Client: What surface does this minibinder cover on its target, 5-formyltetrahydrofolate cyclo-ligase from Actinomycetota?

Consultant: An arginine-rich helical face, a stretch of strand and several loops mixing hydrophobic and polar residues. Every structure and binding effect we discuss is a computational prediction, not a measurement.

Client: The target sequence is: MTLGARSKGETRRLLRARRREIVATRDLIADGAAIAAQLEASPPAGWSATTPGTVLSYESLPHEPSTVAVNDALRARGHRVLVPITLDDMQLDWCDLDDPGRTPFGIDAPTGADLVLAPGLAVDRDGTRLGQGGGCYDRVLPMLAPHVPVVVLLHPGELADEALPREPHDVPVAWVLSALGCGPVAPDGTTR

The 63-residue starting binder, our first incumbent, is: MEEEKFYGRHFIGVYEVLEEKFPNLTEEERIELLDEYMELFDENKGDPDFSFRKLFEEFIAQK

The two are predicted to dock like this:
Amino acid sequence: MTLGARSKGETRRLLRARRREIVATRDLIADGAAIAAQLEASPPAGWSATTPGTVLSYESLPHEPSTVAVNDALRARGHRVLVPITLDDMQLDWCDLDDPGRTPFGIDAPTGADLVLAPGLAVDRDGTRLGQGGGCYDRVLPMLAPHVPVVVLLHPGELADEALPREPHDVPVAWVLSALGCGPVAPDGTTR
Amino acid sequence: MEEEKFYGRHFIGVYEVLEEKFPNLTEEERIELLDEYMELFDENKGDPDFSFRKLFEEFIAQK
């Protein structure tokens, strides 16, 4: 039985339990610093780390791979780092990470993005991403300009060898980023 | 922009409210509550009358 035979909700429960075990043996602050370093060392194809642009990122939850250091590094290089404003209908608006007033850029902000850093519990080898269950990023991915990379942040070991549950219209992702590396999802993945 | 900080930040806002409401729990216990809420959210988000704010307020009231 593959993970894909379970419901998304059952799969998330299993993956969160696994994540708690992974995190119990890791230094999340050190991992966050490593994540920033790995993105700099091995940026995804189609994105320029040195040309200031717009990055859609997020504020990480306690057991997620930390975005603090990578967001800081992107801003230090002159990028605009936008983070979600979740609306009642589950659409996302966006605001500058450093704006305490959280002034919205508009729901269409993803059309101008140069890079997306996305949360996830797991990604499989076909690029199926399973998130926390908010459903929000599935509406964002189709809005991106062609060739804008989507990079899912994972802990080492969360690139799944088994197929994840997917729906016919889910947009696949091509890149994963962890404390151990930034690279494409592939049949035998090197970023687990 | 008039939205409360909590609800515009989705699950991050939820976790911050859990810290305020349950300061005596350990971080691990609060994360278990967050995971529980995320499962409840997932189960209810498709309902025609769904409200993120109402669901969370009801969740907190039961704890």

Is mutating binder arginine 9 to lysine harmful or helpful to the complex?

Consultant: Neither; it is predicted to be roughly neutral. This loop residue loses its salt bridge to target Glu59 and still lies against the like-charged target Arg102. The bridge seems to count for little here, and the incumbent stays.

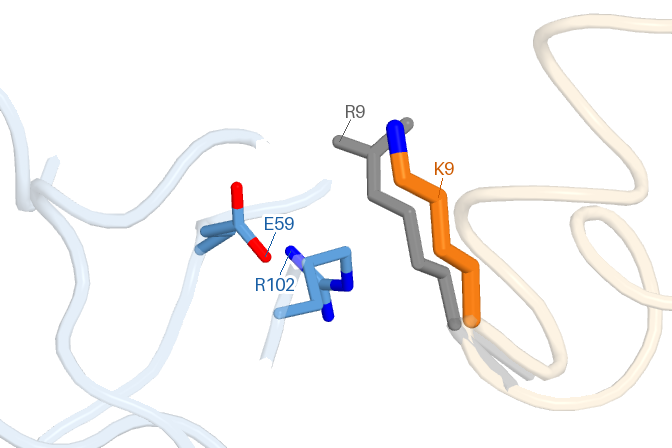
Arginine 9 to lysine, with the old side chain gray, the new one orange, and target Glu59 and Arg102 blue. Here and below, any dashes link polar atoms that lie close in one sampled model; the text goes by what most predictions agree on, which may be fewer bonds.

Client: Which way does leucine 34 to tyrosine shift affinity?

Consultant: Neither way; predicted affinity is about the same. On binder helix 3, tyrosine keeps the contact with target Leu61 and also reaches His63. The binder shifts, gaining some contacts and losing others, which may cancel out. Leu34 stays.

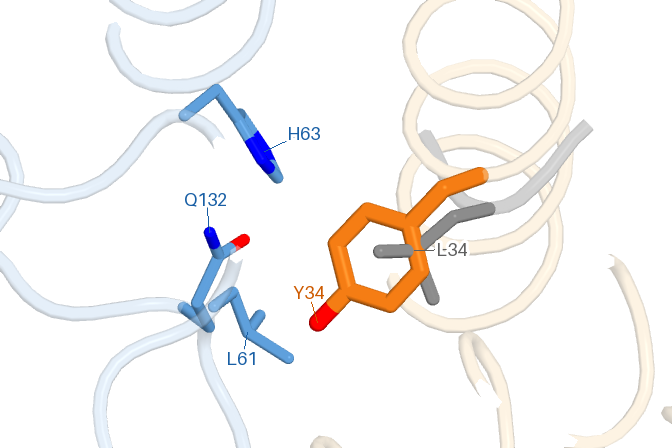
Leucine 34 to tyrosine, with target Leu61, His63 and Gln132.

Client: Does tyrosine 7 to leucine leave binding unchanged?

Consultant: Yes, essentially, in the model. Tyr7, on binder helix 1, only grazes target Thr86, and leucine only grazes Thr86 and Asp88. There is apparently little to lose in this arrangement. Tyr7 stays.

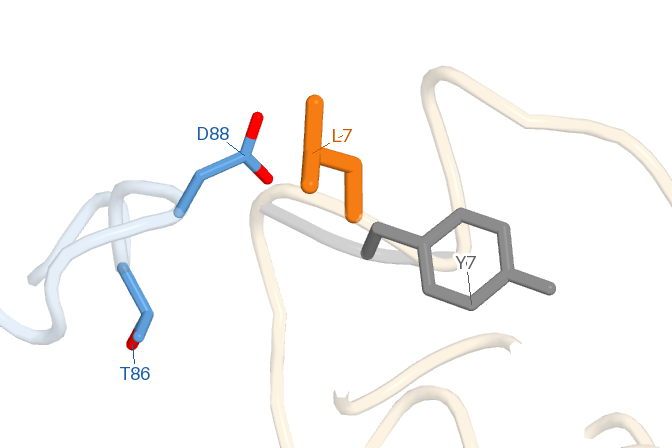
Tyrosine 7 to leucine, with target Thr86 and Asp88.

Client: Would you expect glutamate 39 to asparagine to improve, impair or maintain binding?

Consultant: It is expected to maintain it. This helix 3 residue trades a salt bridge with target Arg13 for packing against it and a hydrogen bond to target Arg16, plausibly an even exchange. Glu39 stays.

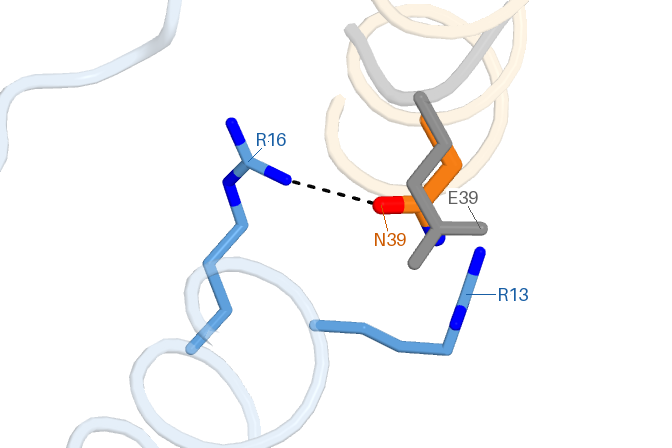
Glutamate 39 to asparagine, with target Arg13 and Arg16.

Client: Is glycine 8 to tyrosine harmful or helpful?

Consultant: Helpful, by prediction. The binder loop keeps its backbone-to-backbone hydrogen bond with target Thr86, while packing against target Arg102 replaces a backbone hydrogen bond to that residue. An aromatic ring offers arginine a broad surface that glycine lacks, which may explain the gain. Binder Glu39 also settles against target Arg13. The Tyr8 design becomes the incumbent.

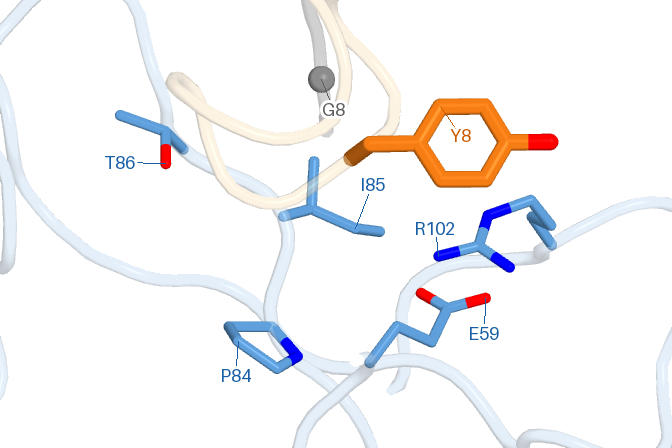
Glycine 8 to tyrosine, with target Glu59, Pro84, Ile85, Thr86 and Arg102.

Client: Predict the direction in which methionine 38 to glutamine moves affinity.

Consultant: Downward; modelled affinity drops. Met38, on binder helix 3, rests against target Arg16 and Gln132. Glutamine hydrogen-bonds to both but packs against only Arg16, and binder Phe11 loses touch with target Gly134. The new bonds probably fail to repay the cost of stripping water from an amide. Met38 stays.

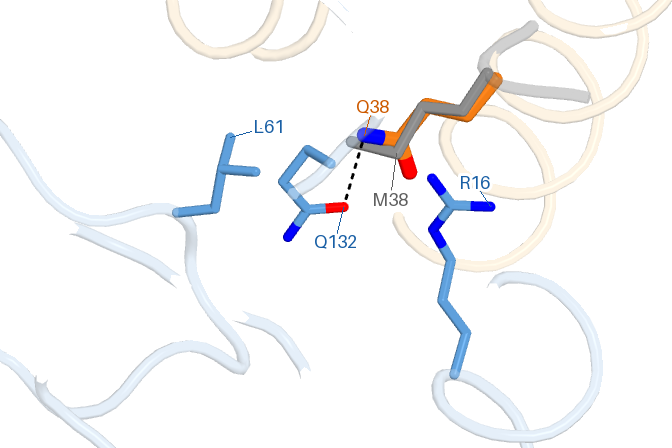
Methionine 38 to glutamine, with target Arg16, Leu61 and Gln132.

Client: Does binding stay the same with isoleucine 12 to methionine?

Consultant: Yes, roughly, as computed. On binder helix 2, isoleucine touches target Glu59 and Leu61, while methionine touches only Leu61. Keeping that hydrophobic contact may be enough. The incumbent stands.

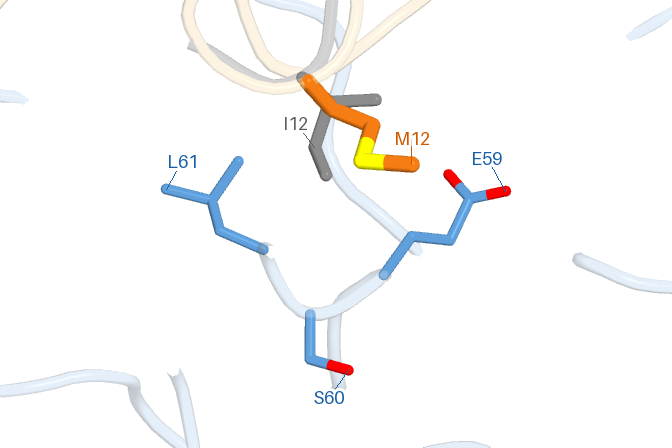
Isoleucine 12 to methionine, with target Glu59, Ser60 and Leu61.

Client: Estimate whether isoleucine 12 to phenylalanine improves, impairs or maintains binding.

Consultant: It is predicted to improve it. Phenylalanine meets the same target residues, Glu59 and Leu61, so the contacts alone don't explain the gain. A rigid, flat ring may fit this loop better than branched isoleucine or flexible methionine. Phe12 joins Tyr8 in the incumbent.

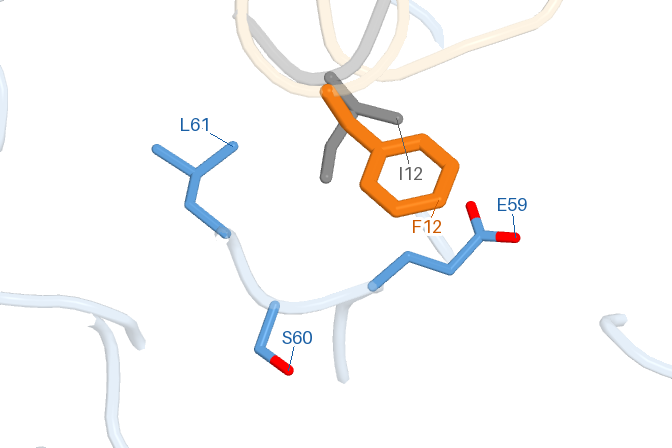
Isoleucine 12 to phenylalanine, with target Glu59, Ser60 and Leu61.

Client: Does tyrosine 7 to arginine harm or help the complex?

Consultant: It harms it greatly, in the prediction. In the current incumbent, unlike the starting design, binder Tyr7 lies against target Arg102 and makes a backbone hydrogen bond to it. Arginine loses both interactions, perhaps through charge repulsion, and only brushes target Ile85 and Thr86.

Binder Arg9 rearranges too. It gives up the hold it now has on target Leu61, Glu64 and the Glu59 backbone, and forms a salt bridge with Glu59 beside the positive Arg102. Tyr7 stays.

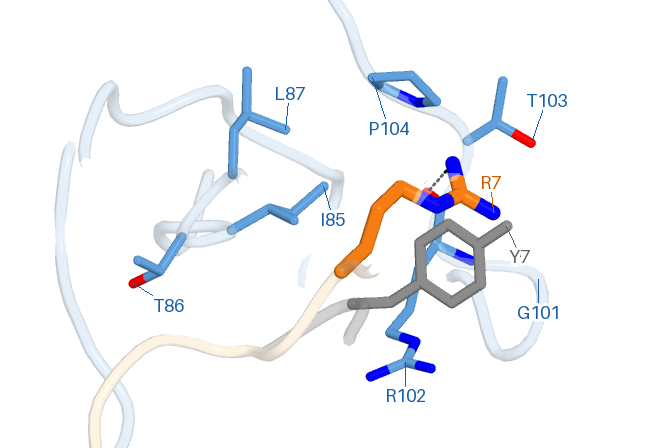
Tyrosine 7 to arginine, with target Ile85, Thr86, Leu87 and Arg102.

Client: Where does aspartate 35 to glutamate send affinity?

Consultant: Neither up nor down appreciably, as modelled. The longer acid on helix 3 keeps the salt bridge to target Arg20, which may be what matters. It adds packing against target Arg16, while binder Glu39 and Asp42 lose some of theirs. Asp35 stays.

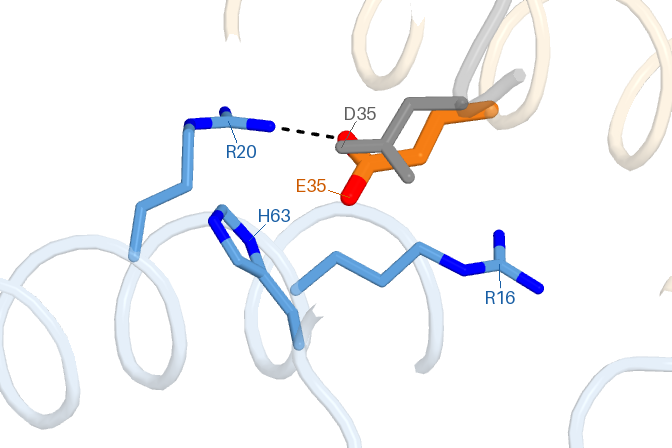
Aspartate 35 to glutamate, with target Arg16, Arg20 and His63.

Client: Does tyrosine 7 to tryptophan leave binding unchanged?

Consultant: No, predicted binding falls sharply. Tryptophan loses the contacts with target Arg102 and merely skims Thr86, Leu87 and Asp88. Binder Arg9 again lets go of target Leu61 and Glu64.

Tryptophan is uncharged, so repulsion cannot explain both losses at position 7. More likely, tyrosine's particular fit supports the neighboring loop. The neutral leucine trial involves a design where Tyr7 has no Arg102 contact to lose. Tyr7 stays.

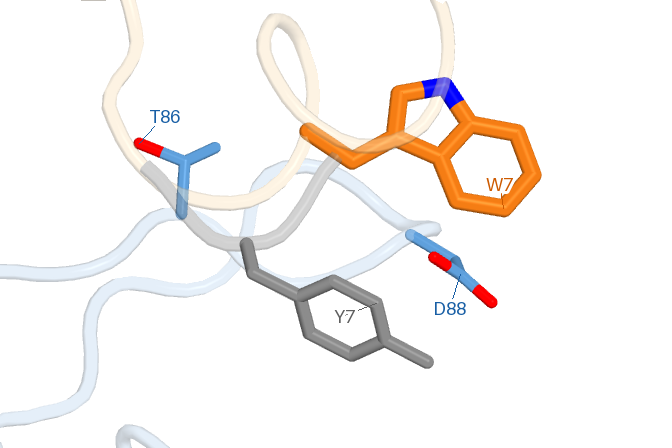
Tyrosine 7 to tryptophan, with the old binder laid onto the new pose beside target Thr86 and Asp88.

Client: Should isoleucine 31 to valine improve, impair or maintain binding?

Consultant: The prediction is that it maintains it. The smaller branched side chain on helix 3 still meets target Pro62 and His63, so the extra carbon seems dispensable. Ile31 stays.

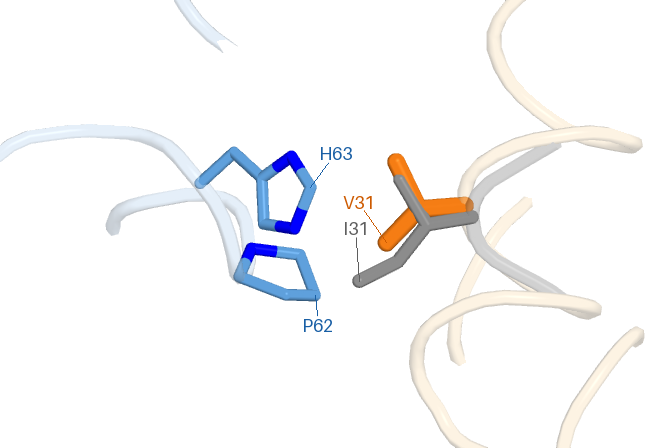
Isoleucine 31 to valine, with target Pro62 and His63.

Client: Is arginine 53 to isoleucine harmful or helpful?

Consultant: Very harmful, as computed. Arg53, on binder helix 4, lies against target Asp88 and forms a salt bridge with it. Isoleucine makes no lasting target contact, presumably lacking both the reach and the charge. Arg53 stays.

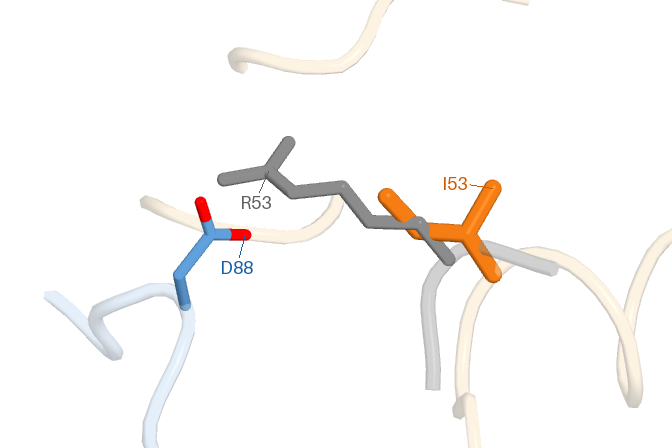
Arginine 53 to isoleucine, with target Asp88.

Client: In which direction does arginine 53 to lysine shift affinity?

Consultant: Neither; expected affinity is about level. Lysine loses the packing but keeps the salt bridge to target Asp88. Together with the isoleucine trial, this suggests that the charge pair is the important part. The incumbent keeps Arg53.

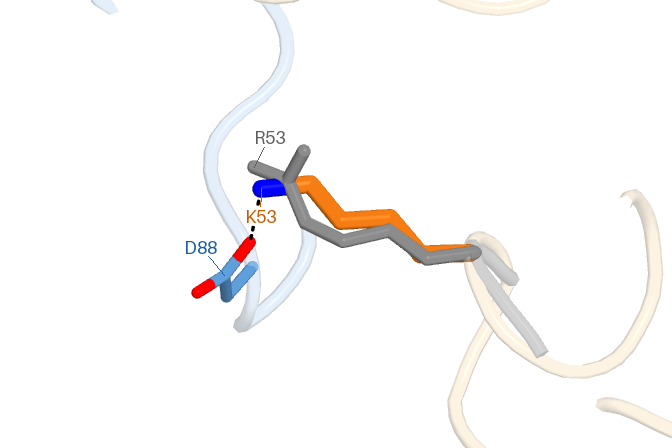
Arginine 53 to lysine, with target Asp88.

Client: Is binding unchanged by aspartate 35 to alanine?

Consultant: No, modelled binding goes down. Alanine touches target Arg16 but cannot form the salt bridge to Arg20. The binder also shifts, and its Tyr7 and Tyr8 come away from target Arg102. Since glutamate is tolerated, a negative charge here probably helps hold the binder in place. Asp35 stays.

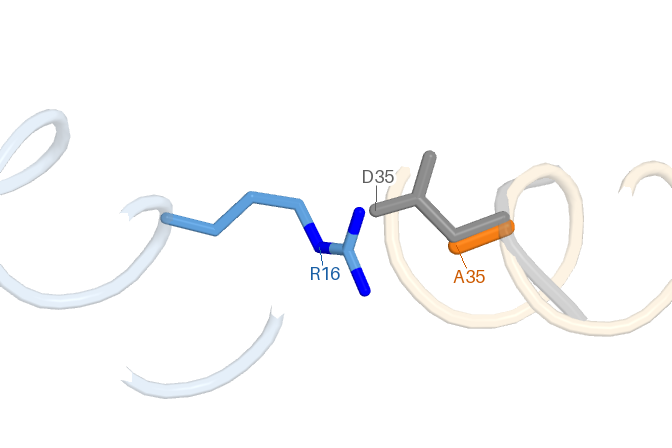
Aspartate 35 to alanine, with the old binder laid onto the new pose beside target Arg16.

Client: Which design is best overall?

Consultant: The one with two mutations, glycine 8 to tyrosine and isoleucine 12 to phenylalanine. It is predicted to bind better than the start, with a confidently modelled interface.

Its sequence is: MEEEKFYYRHFFGVYEVLEEKFPNLTEEERIELLDEYMELFDENKGDPDFSFRKLFEEFIAQK

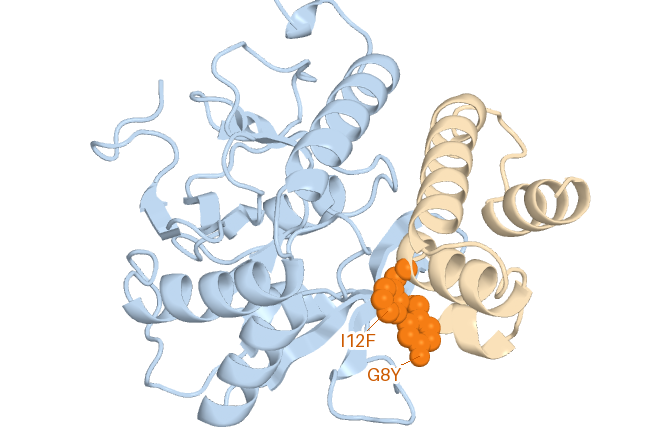
The final complex, with the target pale blue, the binder pale orange, and binder Tyr8 and Phe12 as orange spheres.

Client: So what does this target want from a binder?

Consultant: The predictions favor tyrosines at binder positions 7 and 8 against target Arg102, and phenylalanine at 12 against target Glu59 and Leu61. They also favor an acid at 35 for target Arg20, a long positive side chain at 53 for target Asp88, and methionine over glutamine at 38. Binder Phe11, Phe41 and Phe52 add packing, though no trial tests them.

Positions 9, 31, 34 and 39 each tolerate the one substitution tried, although the Arg9 result comes from its starting arrangement. The predictions argue against removing either charge at 35 or 53, trading packing at 38 for hydrogen bonds, or replacing Tyr7 with arginine or tryptophan once it engages target Arg102.